Biochemist: What is the target, and where does the binder sit on it?

Structural biologist: It is a transcription regulator, or possibly one domain of one. The binder, an antibody Fv, covers a largely helical surface and its adjoining loops. The structures and binding changes here are all computed predictions, not observations.

Biochemist: The target sequence is: MEKSESVLAMEKNFKLDPIDPTSRLILYRFVTLIEQRGQSISSFCTLASVDPLPIIDLMTEENVTRFPIELLPALCSGLGISVRDFFDFPPYNEVEK

The starting design is: VH: EVKLVESGGGLVKLGGSLKLSCAASGFTSIAATMSWVRQTPEKRLELVAAIDLLMGITYYPDTVKGLFTISRDNAKNTLYLQMSRLKSEDTALYYCTRFQLPLSPDDKGGYWGQGTSVTVSS VL: DIVLTQSTSSLSASLGDRVTITCRASQDISKFLSWYQQRPDGTVKLLIYYASNLESGVPSRFSGSGSGTDYSLTITNLEQEDIATYFCQQYLDRVRFTFGGGTKLEIK

The predicted pose of the binder on its target:
Amino acid sequence: MEKSESVLAMEKNFKLDPIDPTSRLILYRFVTLIEQRGQSISSFCTLASVDPLPIIDLMTEENVTRFPIELLPALCSGLGISVRDFFDFPPYNEVEK
Amino acid sequence: EVKLVESGGGLVKLGGSLKLSCAASGFTSIAATMSWVRQTPEKRLELVAAIDLLMGITYYPDTVKGLFTISRDNAKNTLYLQMSRLKSEDTALYYCTRFQLPLSPDDKGGYWGQGTSVTVSS
Amino acid sequence: DIVLTQSTSSLSASLGDRVTITCRASQDISKFLSWYQQRPDGTVKLLIYYASNLESGVPSRFSGSGSGTDYSLTITNLEQEDIATYFCQQYLDRVRFTFGGGTKLEIK
């Protein structure tokens, strides 16, 4: 696996790849849950004491990063749900057969 | 500055096909849903196709499934509705709509175009 | 599909009045309900989302309320520009939404 050259190419002046499929799915869940609160992204993040910029960047086609998973506990606290409840959607709430 | 503009409506014969376009300008977020909503002559609003821009998830009601296809061209920021085997009940004013989670309290979440008229003649 | 019923299809009121338009859902939609104004020229504008949140730029004389299956839009101090048809819309699923039948508001 060639990691260091790929990282350097990304830093140099390339547009990054779109967010990875898992981060995109997590972002989709987050947006869906925020619609339940009827708040803007910035207003929600302020109440949750979370920097909104990493999340807003994921929502633009010109900026590609991974979902900042380390922020998820704080985001869930702001949503009034547990991290378990956050993942209560397919494929994460399905039991392997 | 932020707007949706539909085009491509017109008069079409029973069984014909038509492709509607919606030019979306001034939008920067992919965390949105775009759709085609029609208003019948009886003034009822009906969703005929929707697409989530983040995941690409589409939905069609049974009345048009297999007949209408929603698609988009990301490079041109344009949404399309391909309609096939048109029936008289497809006569309506077709709106392009977009709903997005506002980034700030001053931003709007919902947008509708002006509509484009489709008349299916016998 | 989730059916939305606006029991009143047409409503007449006087300038300055308070009116309330209702919308009932066939199942619990957890406040995922929006209100739209369609003016006579066909222009459609979002008024309320998440049952009670005002869209940016909408006058505060518009308000929404409700939960579960029962929702309402209240307009106070009616103005001439409020002549329109008002639609409720549920969006419990982001891509699978439905509309009420509409309530046409006329000013006497």
């Amino acid at each position: 696996m060639e990691k260091s050259e790929s990282v350097l190419a990304m830093e140099k002046n390339f547009k990054l790849d779109p967010i990875d499929p898992t981060s995109r799915l997590i972002l989709y869940r987050f947006v869906t849950l925020i619609e339940q609160r009827g708040q803007s992204i910035s207003s929600f993040c302020t109440l949750a004491s979370v920097d909104p910029l990493p999340i807003i960047d994921l929502m633009t086609e010109e900026n590609v990063t991974r979902f900042p998973i380390e922020l998820l506990p704080a985001l869930c606290s702001g949503l009034g749900i547990s991290v378990r409840d956050f993942f209560d959607f397919p494929p994460y709430n399905e039991v392997e057969k | 500055e932020v707007k949706l503009v539909e085009s491509g409506g017109g008069l079409v014969k029973l069984g014909g096909s038509l492709k509607l376009s919606c030019a979306a300008s001034g939008f920067t977020s992919i965390a949105a849903t775009m759709s085609w909503v029609r208003q019948t002559p009886e003034k009822r609003l009906e969703l005929v196709a929707a697409i989530d821009l983040l995941m690409g998830i589409t939905y069609y009601p049974d009345t048009v499934k297999g007949l209408f296809t929603i698609s988009r061209d990301n490079a041109k920021n344009t949404l399309y509705l391909q309609m096939s085997r048109l029936k008289s009940e497809d006569t309506a004013l077709y709106y392009c709509t977009r709903f997005q989670l506002p980034l700030s309290p001053d931003d709007k979440g919902g947008y509708w175009g002006q509509g484009t008229s489709v008349t299916v003649s016998s | 599909d989730i059916v939305l019923t606006q029991s009143t299809s047409s409503l007449s009121a006087s300038l300055g009045d308070r009116v309330t338009i209702t919308c009932r859902a066939s199942q619990d939609i957890s406040k995922f309900l929006s209100w739209y104004q369609q003016r006579p020229d066909g222009t459609v504008k979002l008024l309320i989302y998440y049952a009670s949140n005002l869209e940016s730029g909408v006058p505060s004389r518009f308000s929404g309320s409700g939960s579960g299956t029962d929702y309402s839009l209240t307009i106070t101090n009616l103005e001439q520009e409020d002549i329109a048809t008002y639609f409720c819309q549920q969006y419990l699923d982001r891509v699978r939404f439905t509309f009420g039948g509409g309530t046409k508001l006329e000013i006497k």

How are the residues numbered?

Structural biologist: Sequentially along each chain, not by an antibody scheme. HC and LC mark the binder's heavy and light chains. On the target, the site runs along the helix from Arg24 to Arg37, through a loop to Ser43, and includes a helical patch around Met59. Each step is compared with the reference, the best design up to that point.

Biochemist: We begin with HC Leu101Val, in CDR-H3. What happens?

Structural biologist: The modelled interaction gets much stronger, and this becomes the reference. The leucine lies against target Val31, Ile34, Glu35 and Ile41. Valine keeps these contacts except Val31, while HC Ala31 loses touch with target Met59. Lost contacts hardly explain a gain, but a shorter side chain that is still nonpolar may fit this mostly hydrophobic patch more easily.

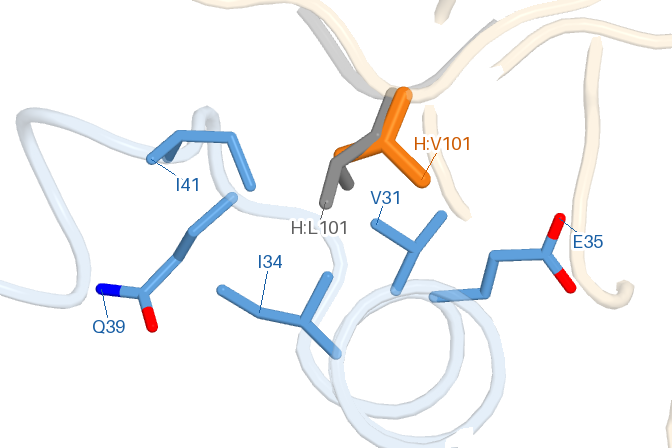
HC Leu101Val near target Val31, Ile34, Glu35 and Ile41, with the old side chain gray, the new one orange and target residues blue. In every panel, a dashed line is a polar contact in that particular model; a bond that most other predictions lack is treated as absent in the text.

Biochemist: What about LC Ser30Gly, in CDR-L1?

Structural biologist: Predicted binding is essentially unchanged, so the reference stays. Neither serine nor glycine makes a lasting contact with the target, which suggests the hydroxyl has little to do there.

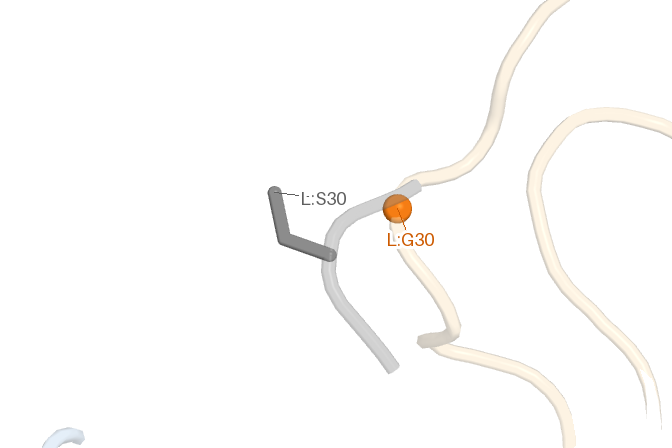
LC Ser30Gly, with no target residue near enough to draw.

Biochemist: And HC Val101Ser/LC Phe32Gly?

Structural biologist: That pair is predicted to impair binding severely and is dropped. In the reference, HC Val101 meets target Ile34, Glu35 and Ile41, and LC Phe32 rests on target Gln36. The variant cannot be placed reliably, so its contacts are unknown. Both substitutions remove nonpolar surface, a plausible cause, but their effects cannot be separated.

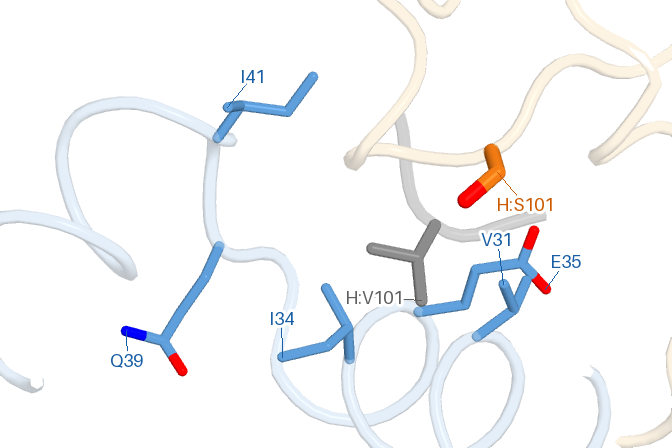
HC Val101Ser with target Val31, Ile34, Glu35, Gln39 and Ile41.

Biochemist: How does HC Pro102Gly/LC Tyr50Phe fare?

Structural biologist: It is expected to hurt, and we keep the reference. In CDR-H3, glycine preserves the proline's main-chain hydrogen bond with target Ile41 but loses its contact with Ser40. In CDR-L2, phenylalanine touches target Gln36 just as tyrosine does. A floppier loop without the proline ring could be the cost, though the missing tyrosine hydroxyl may matter too.

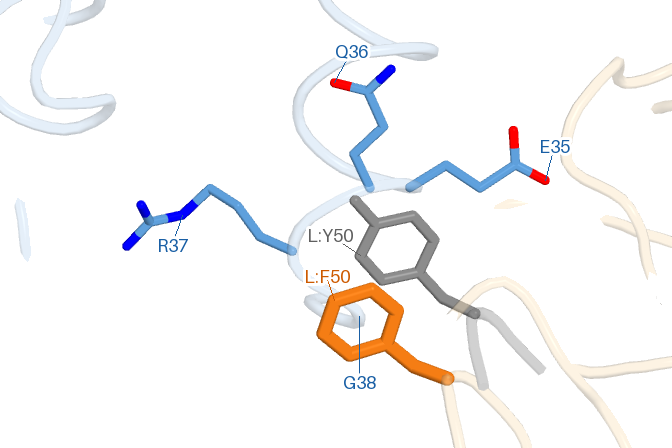
LC Tyr50Phe with target Glu35, Gln36, Arg37 and Gly38.

Biochemist: Next is HC Phe99Tyr, in CDR-H3.

Structural biologist: Expected affinity stays about level, and the phenylalanine remains. Either ring lies against target Glu35. The added hydroxyl finds no hydrogen bond with the target, so it seems tolerated without being useful.

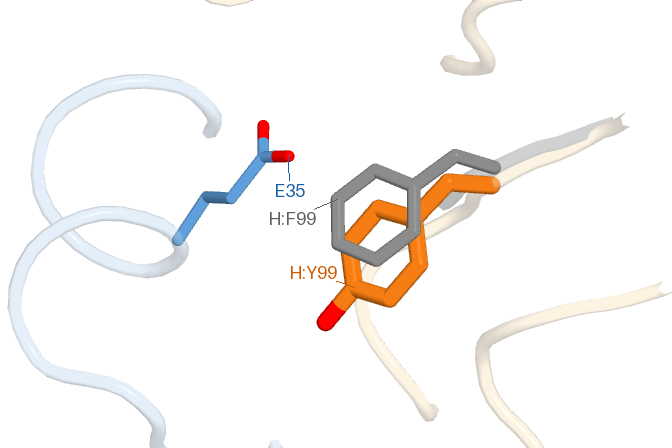
HC Phe99Tyr beside target Glu35.

Biochemist: What does HC Ile30Gln/Pro102Val do?

Structural biologist: The modelled interaction gets far weaker, so neither is kept. HC Ile30, in CDR-H1, normally rests on target Met59 and shares a backbone hydrogen bond with it, while HC Pro102 holds target Ser40 and Ile41. The variant docks differently: the glutamine hydrogen-bonds through backbone to target Glu35, and the valine lands among target Leu25, Tyr28, Arg29 and Phe89. Both original footholds are gone, and either substitution could be responsible.

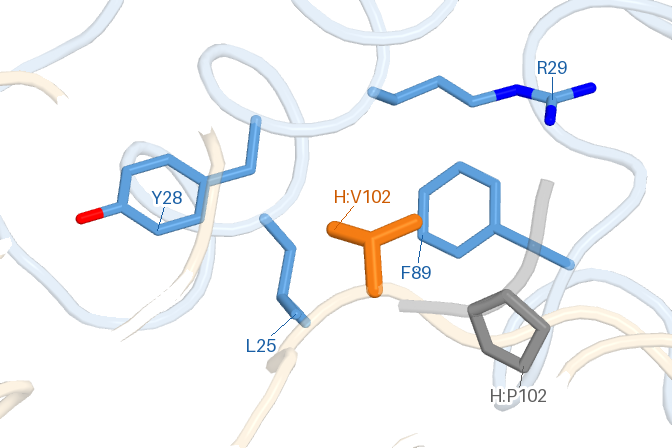
HC Pro102Val with target Leu25, Tyr28, Arg29 and Phe89, the old binder overlaid on the new pose.

Biochemist: And HC Met55Lys, in CDR-H2?

Structural biologist: It is expected to reduce affinity sharply, and methionine stays. The methionine nestles against target Arg24, Leu25 and Tyr28. With lysine, the binder takes another orientation, in which the new side chain touches target Met59 and hydrogen-bonds to its backbone. Lysine is similarly long and flexible, but its charge probably suits neither the nonpolar surface of the original site nor the positive arginine there.

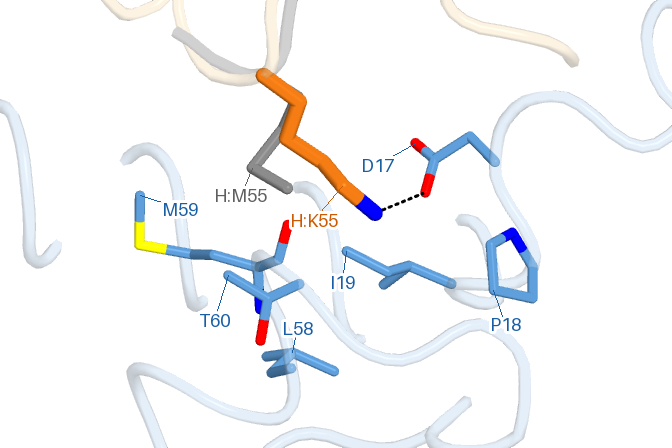
HC Met55Lys with target Asp17, Pro18, Ile19, Leu58, Met59 and Thr60, the old binder overlaid on the new pose.

Biochemist: What about HC Leu103Arg, in CDR-H3?

Structural biologist: This is predicted to impair binding badly and is set aside. The leucine touches target Met59 and makes backbone hydrogen bonds with Ser42. Arginine loses all that and only grazes target Ser40, Ile41 and Ser42. Contacts gained elsewhere, HC Ala31 with target Met59 and LC Phe32 with target Glu35, do not compensate. The long, charged side chain likely cannot fit where leucine does.

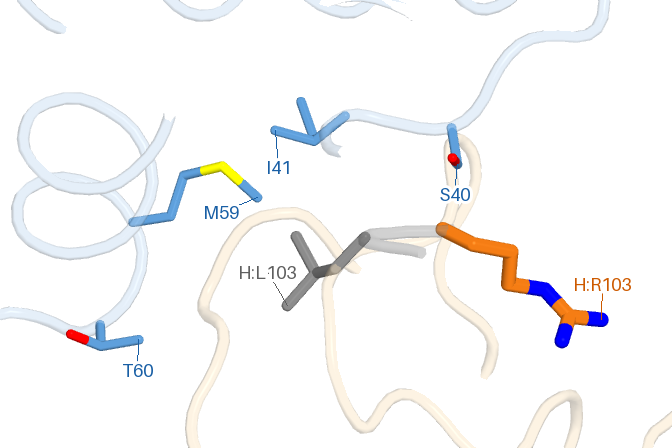
HC Leu103Arg with target Ser40, Ile41, Met59 and Thr60.

Biochemist: Now HC Ser29Gly/Leu54Asn.

Structural biologist: The pair is expected to hurt a great deal, so the reference stands. HC Ser29, in CDR-H1, just brushes target Met59 and Thr60, whereas HC Leu54, in CDR-H2, sits against target Arg24, Leu27 and Tyr28. No trustworthy placement emerges for the variant. Losing the leucine's nonpolar contact is a reasonable suspect, but this step alone cannot establish that.

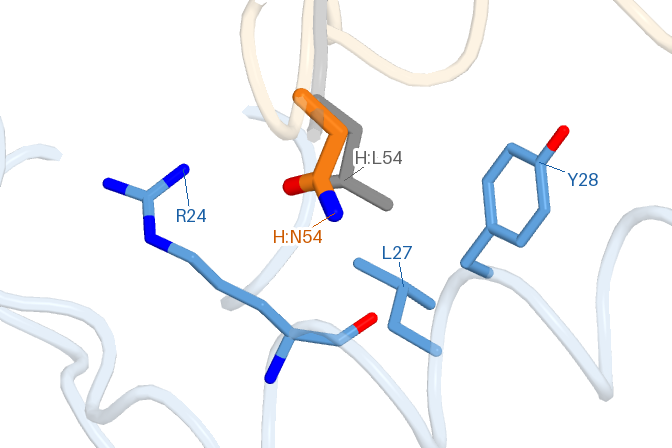
HC Leu54Asn with target Arg24, Leu27 and Tyr28, the variant overlaid on the earlier pose.

Biochemist: How about HC Gly109Leu/LC Ser30Gly?

Structural biologist: Together they are predicted to improve binding, and both enter the reference. Neither position holds a contact with the target, before or after. Elsewhere, LC Arg94 gains a hydrogen bond to target Tyr28, LC Phe32 reaches target Glu35, and HC Ala31 regains target Met59, while HC Val101 leaves target Ile34, Glu35 and Ile41. Since LC Ser30Gly alone is neutral, adding the leucine appears to make the difference, perhaps by adjusting CDR-H3, although it may need the glycine alongside it.

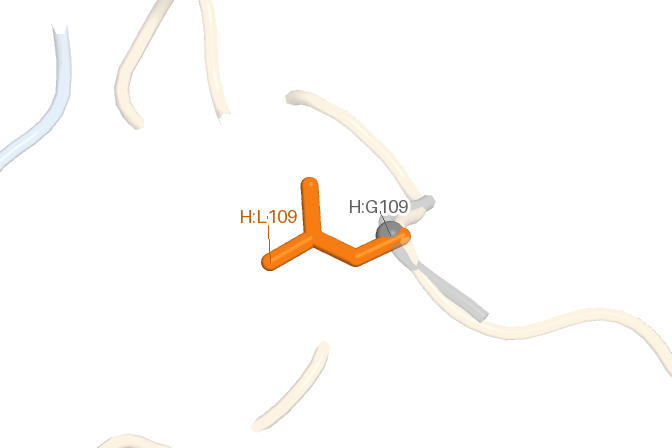
HC Gly109Leu, the old binder overlaid on the new pose, with no target residue near enough to draw.

Biochemist: What comes of HC Leu54Ile?

Structural biologist: The modelled interaction is about as strong as before, and leucine is retained. In this reference it contacts target Leu27 and Tyr28. Isoleucine keeps both and also touches Arg24. The site apparently accepts either branching pattern in a nonpolar side chain of this size.

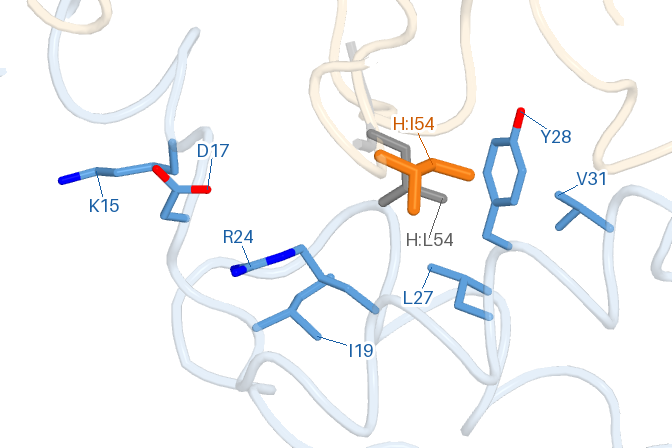
HC Leu54Ile with target Arg24, Leu27, Tyr28 and Val31.

Biochemist: And HC Leu54Asn by itself?

Structural biologist: Expected affinity falls steeply, so it is not kept. Asparagine trades the contacts with target Leu27 and Tyr28 for hydrogen bonds with Arg24, and the binder shifts. HC Val101 and Leu103 pick up target Ile41, and HC Ala31 meets target Val31, but LC Phe32 loses target Glu35 and LC Tyr50 loses target Arg37 and Gly38. Asparagine is close to leucine in size, so, with isoleucine tolerated, the position seems to need hydrophobic character that hydrogen bonds cannot replace.

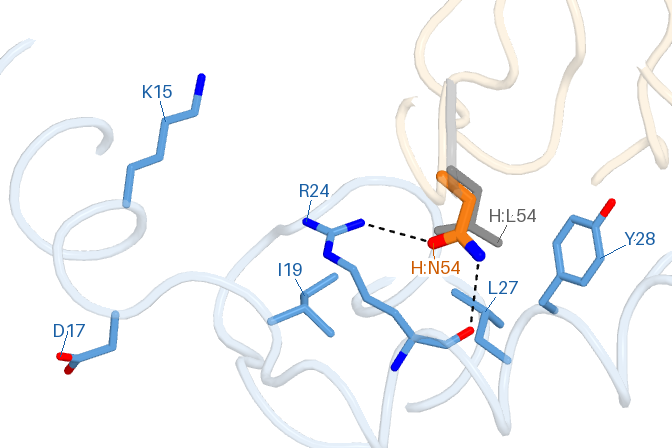
HC Leu54Asn with target Arg24, Leu27 and Tyr28.

Biochemist: What does HC Leu103Tyr give?

Structural biologist: A much weaker modelled interaction, leaving the reference as it is. Tyrosine keeps the backbone hydrogen bonds with target Ser42 but contacts Ile56 instead of Met59. The binder shifts, bringing HC Ile30 to target Glu61 and HC Val101 to target Glu35 and Ile41. Those contacts do not make the loss obvious. Given the arginine result, I infer that larger, more polar side chains fit poorly here, even when the hydrogen bonds survive.

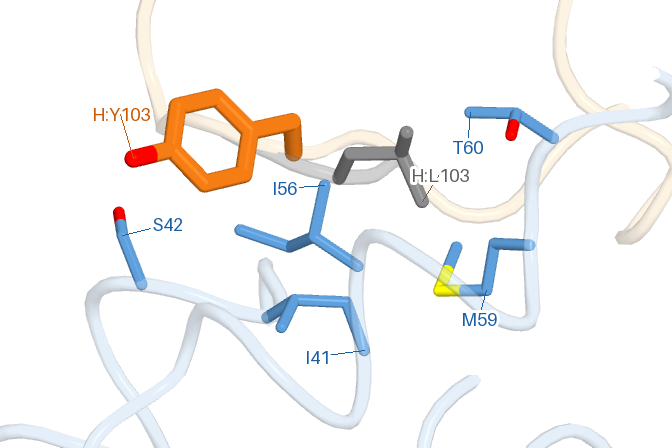
HC Leu103Tyr with target Ile41, Ser42, Ile56, Met59 and Thr60.

Biochemist: And HC Ser29Ile?

Structural biologist: It is predicted to impair binding, and serine stays. Both residues only skim target Met59 and Thr60, so the extra bulk buys no real contact. The binder moves somewhat, and HC Val101 gains target Ile41. The contacts leave the loss unexplained, though isoleucine might disturb CDR-H1.

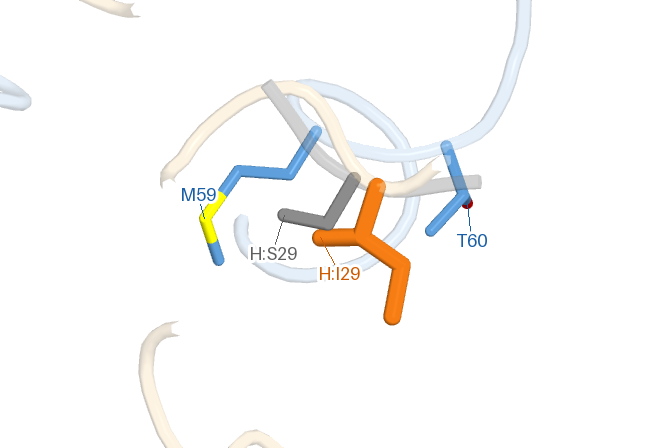
HC Ser29Ile near target Met59 and Thr60.

Biochemist: What about HC Gly56Glu/Gln100Glu?

Structural biologist: The pair is expected to enhance affinity and becomes the reference. Neither position, in CDR-H2 and CDR-H3 respectively, has a persistent target contact before or after. HC Val101 gains target Met59 as HC Ala31 loses it. Longer-range electrostatics or altered loop shape could contribute, but the contacts do not explain the gain, and neither glutamate can be credited alone.

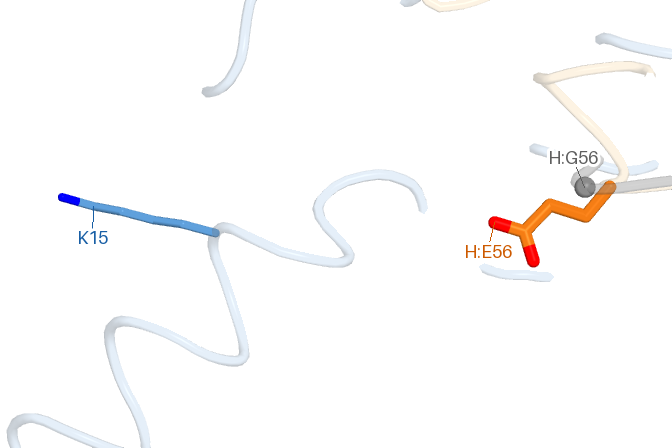
HC Gly56Glu with target Lys15.

Biochemist: Which design is best overall?

Structural biologist: That one, carrying HC Gly56Glu/Gln100Glu/Leu101Val/Gly109Leu and LC Ser30Gly. It is predicted to bind far better than the starting design, with a confidently modelled interface. Its sequence is: VH: EVKLVESGGGLVKLGGSLKLSCAASGFTSIAATMSWVRQTPEKRLELVAAIDLLMEITYYPDTVKGLFTISRDNAKNTLYLQMSRLKSEDTALYYCTRFEVPLSPDDKLGYWGQGTSVTVSS VL: DIVLTQSTSSLSASLGDRVTITCRASQDIGKFLSWYQQRPDGTVKLLIYYASNLESGVPSRFSGSGSGTDYSLTITNLEQEDIATYFCQQYLDRVRFTFGGGTKLEIK

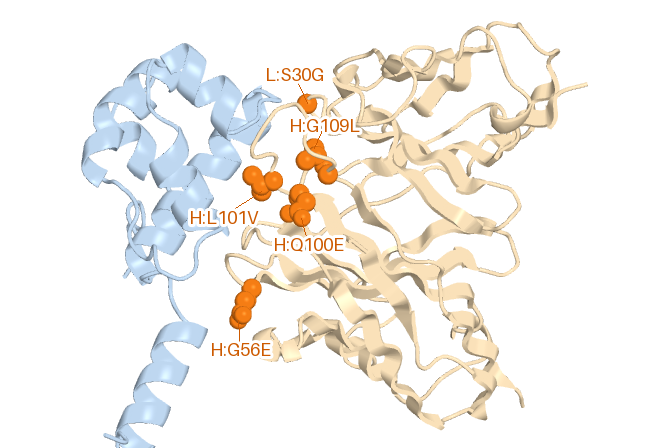
The whole final complex, with the target pale blue, the binder pale orange and side chains that differ from the start as orange spheres.

Biochemist: So what does this target want from a binder?

Structural biologist: The predictions favor nonpolar side chains of well-matched size. Against the helix bearing target Arg24 and Tyr28, that means leucine or isoleucine at HC 54 and methionine at HC 55. In CDR-H3, they favor valine over leucine at HC 101, where it ends up against target Val31 and Met59, and leucine at HC 103. HC Pro102 and Leu103 also supply backbone hydrogen bonds to target Ile41 and Ser42, as HC Ile30 does to target Met59.

The light chain covers the more polar side. LC Arg94 forms a salt bridge with target Glu35 and hydrogen-bonds to Tyr28 and Thr32. LC Phe32 rests on target Glu35 and Gln36, and LC Tyr50 and Asn53 bond to the backbone of target Gln36 and Gly38. These roles, like those of HC Ile30 and Pro102, are read from the structure, since none of these residues is changed alone.

The predictions argue against asparagine at HC 54, lysine at HC 55, arginine or tyrosine at HC 103, and isoleucine at HC 29. They favor keeping the nonpolar contacts intact while exploring CDR positions just outside the interface, where combined substitutions can help modelled binding without touching the target.